# A nanobody against a Moraxella antidote protein

## The starting design and how it sits

Our target is a putative addiction module antidote protein from Moraxella, possibly just one domain of it. Our binder is a nanobody, numbered sequentially along its chain rather than by an antibody scheme. Every structure and every effect on binding here comes from a model's predictions, and none from measurement.

The target sequence: MKTPTEFNVFDYFDTDDEILDYLNDCYNDADERLFVSAIGHLMKKKGVAEVSRLTGLNRESLYKTINGTTSPSWDTMMRILKALDIGFTIKFNQHDACHAYNA

The starting nanobody: QVQLVESGGGLVQPGRSLRLSCAASGYISGKNALAWYRQAPGKQRELVASIVREDLLIYADSVKGRFTISRDNGKNTVYLQMNSLKPEDTAVYYCNVALLNYWGQGTQVTVSS

Folding the sequences together gives this model.
Amino acid sequence: MKTPTEFNVFDYFDTDDEILDYLNDCYNDADERLFVSAIGHLMKKKGVAEVSRLTGLNRESLYKTINGTTSPSWDTMMRILKALDIGFTIKFNQHDACHAYNA
Amino acid sequence: QVQLVESGGGLVQPGRSLRLSCAASGYISGKNALAWYRQAPGKQRELVASIVREDLLIYADSVKGRFTISRDNGKNTVYLQMNSLKPEDTAVYYCNVALLNYWGQGTQVTVSS
Repeated sequence: MKTPTEFNVFDYFDTDDEILDYLNDCYNDADERLFVSAIGHLMKKKGVAEVSRLTGLNRESLYKTINGTTSPSWDTMMRILKALDIGFTIKFNQHDACHAYNA
Repeated sequence: QVQLVESGGGLVQPGRSLRLSCAASGYISGKNALAWYRQAPGKQRELVASIVREDLLIYADSVKGRFTISRDNGKNTVYLQMNSLKPEDTAVYYCNVALLNYWGQGTQVTVSS
């Protein structure tokens, strides 16, 4: 088992695809706070000091995001996502590709 | 804000069973990982079991085959069925919501002859 006091869901995924599937599930959840919290856990796994260095954001600000104390600005979230090497593609949520164009 | 309240702890003899419950005061997404931890006196808190998804259940090696974690989404309740209890299972048991990091106050489990 991992450290008893620091459960991190991402420690139990074996592939990048599992990580990405989980992040997408959190993003699409009715609870809009889940995605930010999941990103916080992933940031903790990479290392908050390293994310602070890559983003230029102080560690206290990053810990507030991880702990759910504040909602990050869009600028802050995009910097964190870039530091985690996470990108995304905009699409319509109809699950069918037909909605994305002349459909 | 979600509040978590554990119940079901107690004093039992070795080999007996207990069922712990953790009731949440508000909505918890089914995608949120739910966990049980325990902490014995003088030891670090350790993960006992987690339900990350319906098809991803995690157990500490020391409890595999004896403990079962489950969730009732309709009641906002997570359970830990603890069978074949041993003195080594004596601890305060805490429930935890991994995302958003909510913790309960804990319930004491004592296994002693």

The binder's CDR3 lies against the target helix carrying Arg33, Leu34, Ser37, Ala38 and His41. CDR1 reaches the target's Tyr22, Asp25 and Asp29, while CDR2 meets its Tyr12 and Phe13. All three loops and part of the framework gather around the target's Phe7.

Each trial makes one or more swaps in the current lead, the best design so far, and is judged against it.

## The aromatic patch and the helix face

We begin with Ile58Thr in CDR2, where the isoleucine rests against the target's Tyr12. The variant's predicted affinity is maintained, so the starting design stays the lead. Threonine still reaches Tyr12, although the binder's Tyr37 lets go of the target's Phe7, and its Val52 of Phe13. A smaller, more polar branched side chain seems sufficient here.

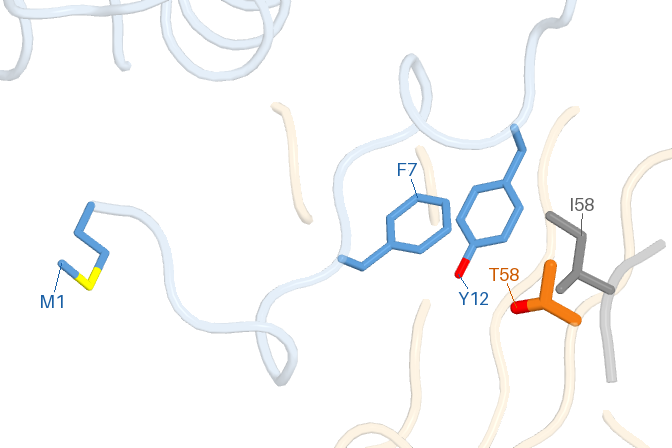
Ile58Thr near the target's Met1, Phe7 and Tyr12, with the old side chain gray, the new one orange and target residues blue. In every panel, a dashed line is a polar contact in that particular model; the text follows the consensus of the predictions, so the two can differ.

Next comes Leu99Ile in CDR3. The leucine nestles among the target's Tyr22, Leu34, Ser37, Ala38 and His41. This swap has a neutral influence on modelled binding, and we set it aside. Isoleucine gives up Leu34 and Ala38 but finds Val9, plausibly an even trade of hydrophobic surface.

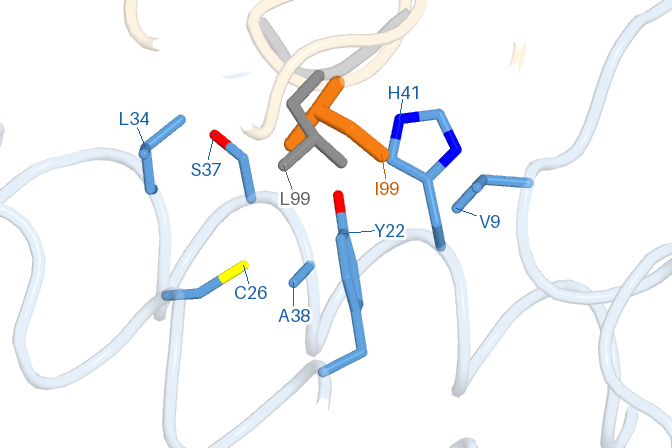
Leu99Ile among the target's Val9, Tyr22, Leu34, Ser37, Ala38 and His41.

Ser50Asp puts a charge in CDR2, where serine touches the target's Phe7. From what the model says, it likely has no effect on binding, and the lead is unchanged. Aspartate keeps that contact. The binder's Val52 joins it at Phe7 as Tyr37 withdraws, and both Val52 and Leu56 leave the target's Phe13. The contacts don't explain why a charge beside this ring costs nothing.

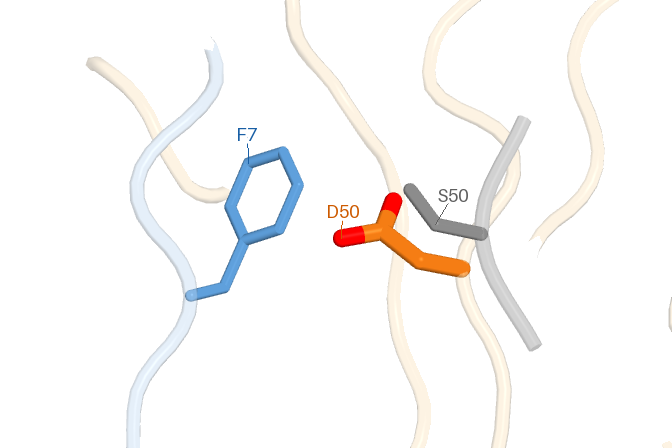
Ser50Asp beside the target's Phe7.

Leu99Val shortens the CDR3 leucine that spans the target's Tyr22 and the helix from Leu34 to His41. Computed affinity holds steady, so we keep leucine. Valine touches the target's Val9, Ser37 and His41. Meanwhile the binder's Val52 and Leu56 move from Phe13 to Tyr12, and its Leu47 leaves Phe7. Apparently this site accepts several aliphatic shapes.

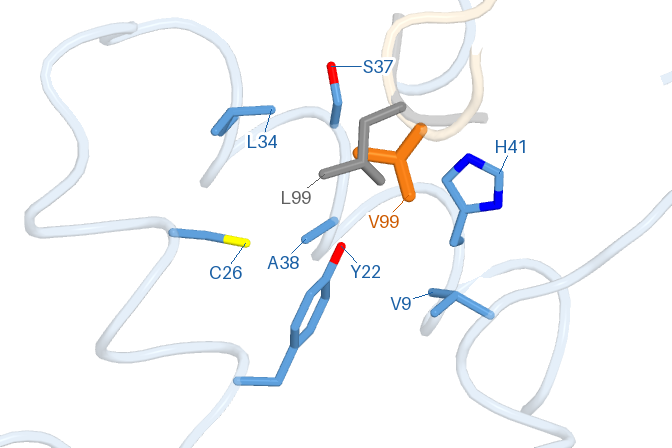
Leu99Val among the target's Val9, Tyr22, Leu34, Ser37, Ala38 and His41.

One position along, Leu100Phe replaces a leucine lying on the target's Arg33 and Leu34. The swap is predicted to favor binding, and it becomes the current lead. Phenylalanine keeps both partners and extends to Asp31 and Ser37, while the binder's Asn32 settles against the target's Leu34. A broad, flat ring probably covers this stretch of helix more fully than leucine can.

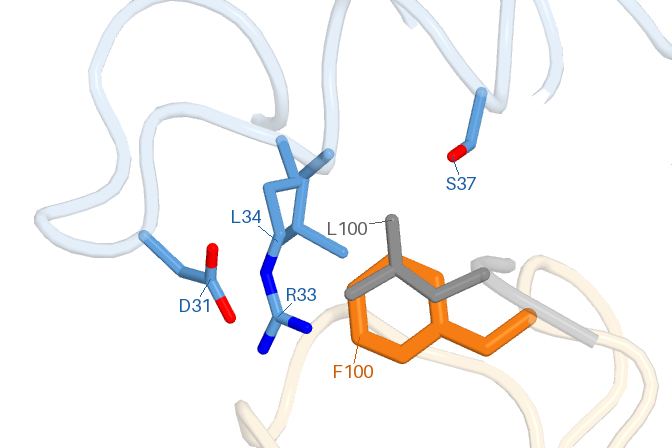
Leu100Phe against the target's Asp31, Arg33, Leu34 and Ser37.

## CDR1 and the acidic edge

Now take Lys31Arg. In the current lead, this lysine touches the target's Asp25 and Leu34, and its backbone hydrogen-bonds to Tyr22. The model suggests binding is likely unaffected, so lysine stays. Arginine keeps the backbone bond and the Asp25 contact, and trades Leu34 for a salt bridge with Asp29. Such a bridge may earn little if water competes for both charges.

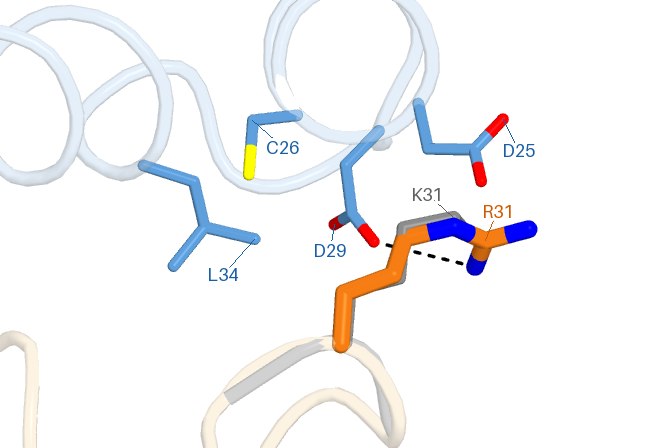
Lys31Arg near the target's Asp25, Cys26, Asp29 and Leu34.

Asn32Ser trims the neighboring residue, which leans on the target's Leu34. The variant's predicted affinity decreases, and we retain asparagine. Serine loses Leu34 and only grazes Tyr22. It is probably too short to fill the space, a reminder that polar side chains can contribute by shape too.

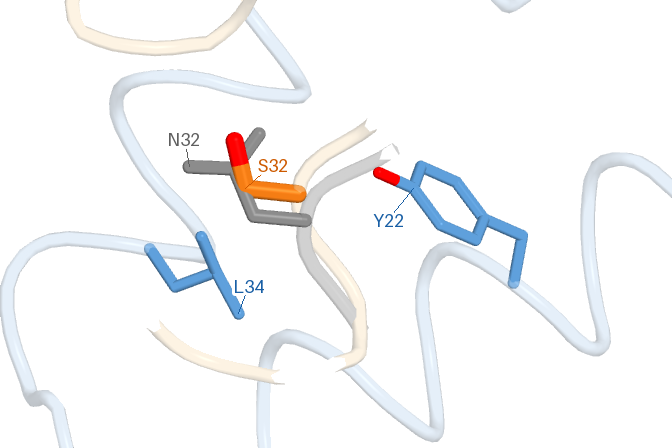
Asn32Ser near the target's Tyr22 and Leu34.

## Around the target's Phe7

Ala98Asn changes a CDR3 residue that touches the target's Phe7 and hydrogen-bonds through its backbone to His41. Its modelled influence on binding is neutral, and alanine remains. Asparagine still meets Phe7 and bonds to that residue's backbone, but the His41 bond goes. The binder's Gln44 also reaches the target's Thr5. Exchanging one hydrogen bond for another may simply cancel out.

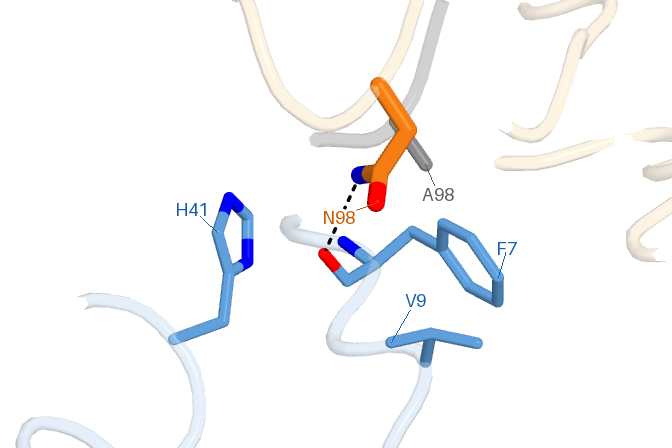
Ala98Asn near the target's Phe7, Val9 and His41.

Val52Ile adds one carbon to a CDR2 side chain that contacts the target's Phe13. According to the model, this likely enhances binding, and we carry it forward. Isoleucine now lies against Phe7, Val9 and Tyr12 instead. The extra reach presumably lets it bury more of this hydrophobic cluster.

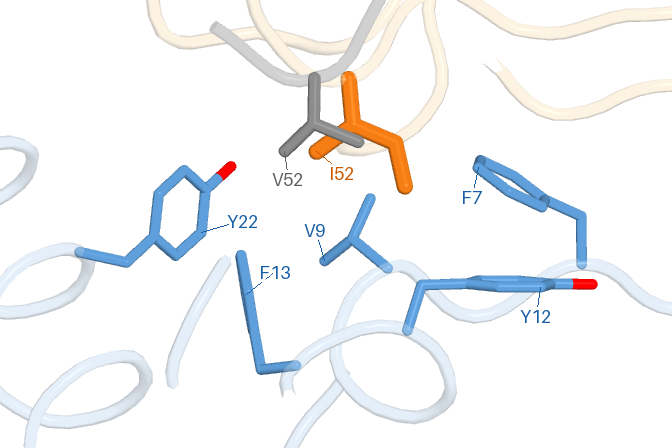
Val52Ile among the target's Phe7, Val9, Tyr12, Phe13 and Tyr22.

The next trial combines Ser29Tyr, Ser50Leu, Leu99Trp and Tyr102Trp. The binder's Ser29 hydrogen-bonds to the target's Asp29, and its Tyr102 to Arg33. Ser50 touches Phe7, while Leu99 meets Tyr22, Leu34, Ala38 and His41. Predicted affinity falls sharply, and the lead stands. The model cannot place this variant reliably, so there are no new contacts to read. Every swap adds bulk, which makes crowding plausible, but we cannot blame any single one.

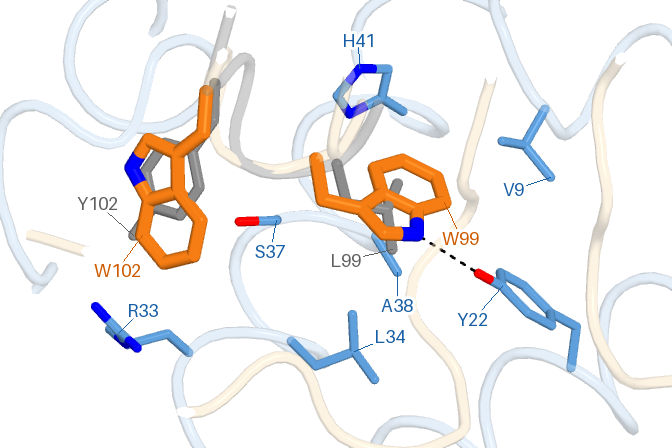
Leu99Trp and Tyr102Trp with the target's Val9, Tyr22, Arg33, Leu34, Ser37, Ala38 and His41.

Ala33Pro alters a CDR1 alanine that only brushes the target's Phe7 and Val9. In the prediction it favors binding, giving us a new lead. Proline sits properly against both residues. The binder's Ser29 also gains the target's Leu34, while its Leu99 loses Tyr22. The ring probably fills a small hydrophobic gap, and it may stiffen the loop as well.

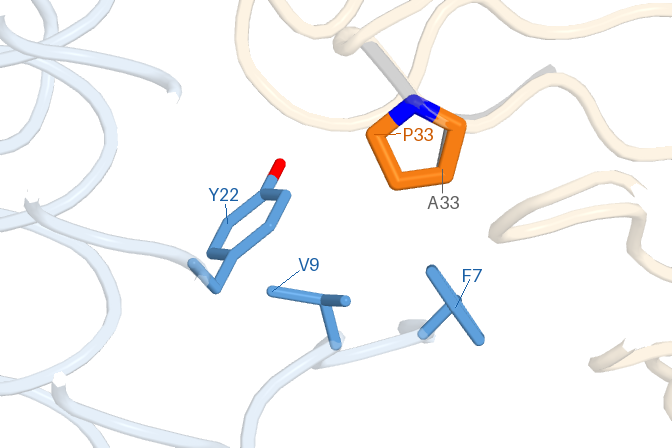
Ala33Pro beside the target's Phe7, Val9 and Tyr22.

## The rim of the interface

Consider Lys31Ile, Leu34Met, Ile58Val and Phe100Tyr together. Lys31 touches the target's Asp25 and has its backbone bond to Tyr22, while the binder's Leu34 has no regular partner. Ile58 rests on Tyr12, and Phe100 on the target's Arg33, Leu34 and Ser37.

The model indicates that the combination likely leaves binding unchanged, and none of it is kept. Ile31 retains the lysine's contacts and adds the target's Cys26 and Leu34, which the binder's Ser29 now leaves. Met34 stays uninvolved, and Val58 holds Tyr12. Tyr100 keeps the helix contacts and hydrogen-bonds to Asp31. Each swap may be harmless, or gains and losses may offset each other.

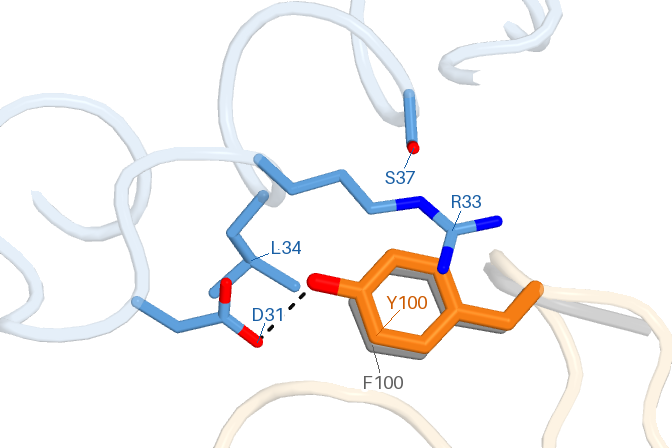
Phe100Tyr against the target's Asp31, Arg33, Leu34 and Ser37.

We return to Ile58Thr, now in the current lead, where isoleucine still contacts the target's Tyr12. Computed affinity is again maintained, and the lead is unchanged. Threonine preserves the contact, supporting the idea that this position does not need isoleucine's full hydrophobic bulk.

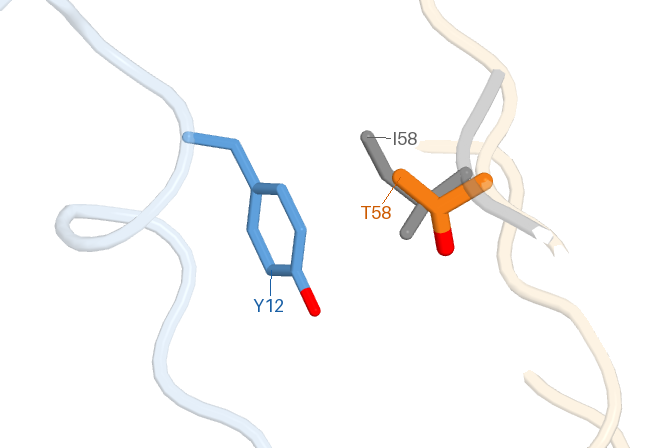
Ile58Thr beside the target's Tyr12.

Now Gly30Ser, Lys31Ser, Asp55Gly and Ile58Thr arrive together. Neither Gly30 nor Asp55 consistently touches the target. Lys31 meets its Asp25 and bonds through the backbone to Tyr22, and Ile58 meets Tyr12. The set is predicted to favor binding, and all four swaps enter the lead.

Ser30 and Gly55 remain without steady partners, Ser31 keeps only the backbone bond, and Thr58 stays on Tyr12. But the whole nanobody shifts. Its Tyr27 now hydrogen-bonds to the target's Asp29, and the framework's Tyr37 and Arg45 close on the target's Pro4. In exchange, the binder's Ser29 leaves Leu34, Ser50 leaves Phe7, and Ile52 leaves Val9. The new seating may explain the gain. Ile58Thr alone was neutral, and the other swaps were not tested separately.

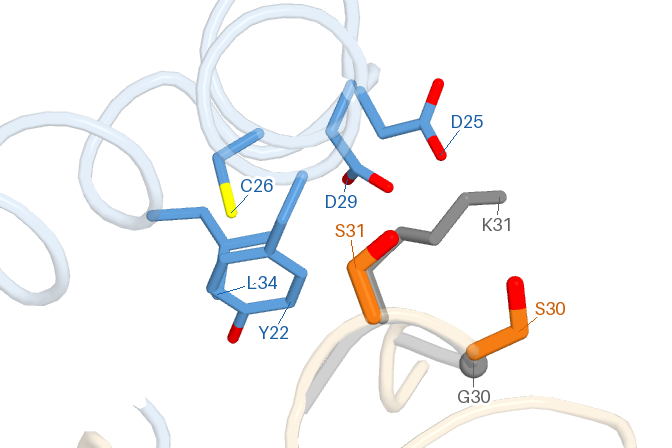
Lys31Ser and Gly30Ser near the target's Tyr22, Asp25, Cys26, Asp29 and Leu34.

## Across the three loops

Another trial joins Tyr27Trp, Ile52Pro, Leu56Lys and Leu99Lys. Tyr27 hydrogen-bonds to the target's Asp29. Ile52 lies against Phe7, Tyr12 and Phe13, with Leu56 skimming the latter two, and Leu99 meets Leu34, Ala38 and His41. From what the model says, binding is likely much diminished, so we keep the lead. No trustworthy arrangement of the complex emerges. Lysine at 99 would bring a charge into a largely hydrophobic site, and proline could distort CDR2, but the trial cannot separate these possibilities.

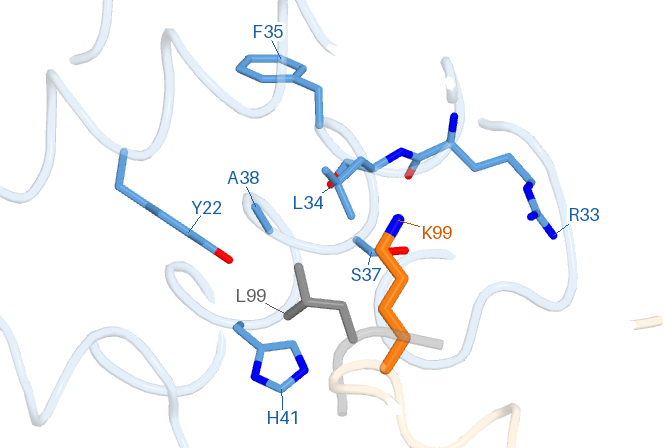
Leu99Lys, with the variant laid onto the earlier design's pose, near the target's Tyr22, Arg33, Leu34, Phe35, Ser37, Ala38 and His41.

Arg53Asn changes a CDR2 arginine that lies along the target's Phe13 and Tyr22 and forms a salt bridge with Asp25. The variant's modelled affinity decreases, and arginine stays. Asparagine finds no lasting partner. The framework also loses its hold on the target's Pro4 and the backbone bond from Leu47 to the target's Lys2. The binder's Ser29, Ser50 and Ile52 regain the contacts they gave up in the shift. Arginine's length and charge therefore seem to help secure the newer seating.

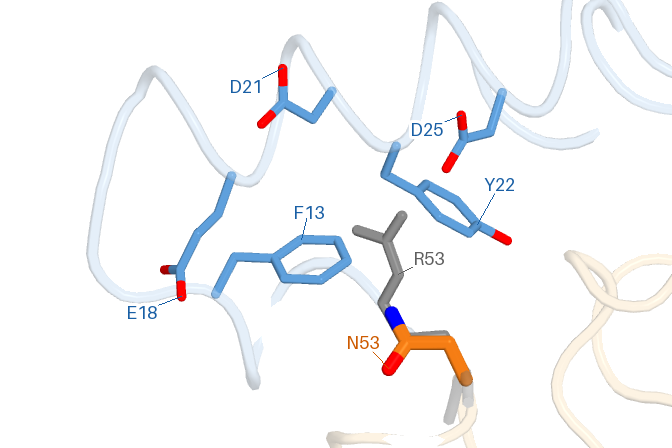
Arg53Asn near the target's Phe13, Glu18, Asp21, Tyr22 and Asp25.

## The whole interface

The best design overall carries Gly30Ser, Lys31Ser, Ala33Pro, Val52Ile, Asp55Gly, Ile58Thr and Leu100Phe. It is predicted to bind far better than the starting nanobody, and the model is confident about its interface.

Its sequence: QVQLVESGGGLVQPGRSLRLSCAASGYISSSNPLAWYRQAPGKQRELVASIIREGLLTYADSVKGRFTISRDNGKNTVYLQMNSLKPEDTAVYYCNVALFNYWGQGTQVTVSS

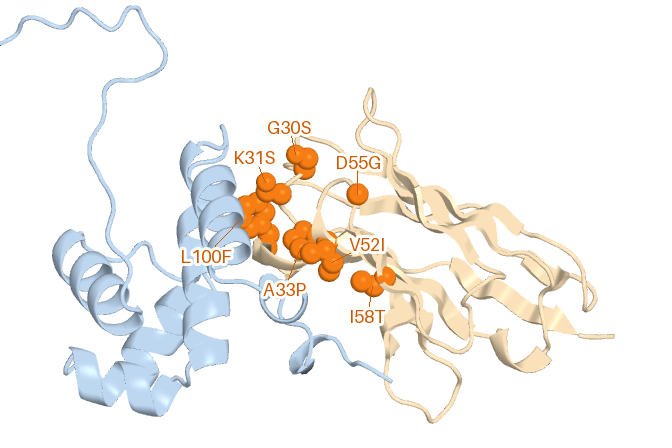
The whole final complex, with the target pale blue, the binder pale orange and side chains that differ from the start as orange spheres.

So what does this target want? The predictions favor close hydrophobic packing on its Phe7, Val9, Tyr12 and Phe13, supplied by proline at binder position 33 and isoleucine at 52. Along the target helix from Arg33 to His41, they favor an aromatic ring at binder position 100 and an aliphatic residue at 99, where leucine, isoleucine and valine fared alike. They also prefer asparagine to serine at 32, against the target's Leu34.

Among polar contacts, the best supported is the binder's Arg53, which pairs with the target's Asp25 while lying along aromatic rings. The final model also has the binder's Tyr27 and Ser29 bonding to Asp29, its Tyr102 bonding to Arg33, and its framework meeting the target from Met1 to Pro4, though none of these was tested alone. Binder positions 31 and 58 appear permissive, with every residue tried at 31 keeping the backbone bond to Tyr22.

The predictions argue against shortening binder residues 32 or 53, and against expecting an added salt bridge or hydrogen bond to pay off automatically. They also discourage enlarging several contact residues at once, or combining new charges with a proline at 52 where the binder covers the target's hydrophobic surface.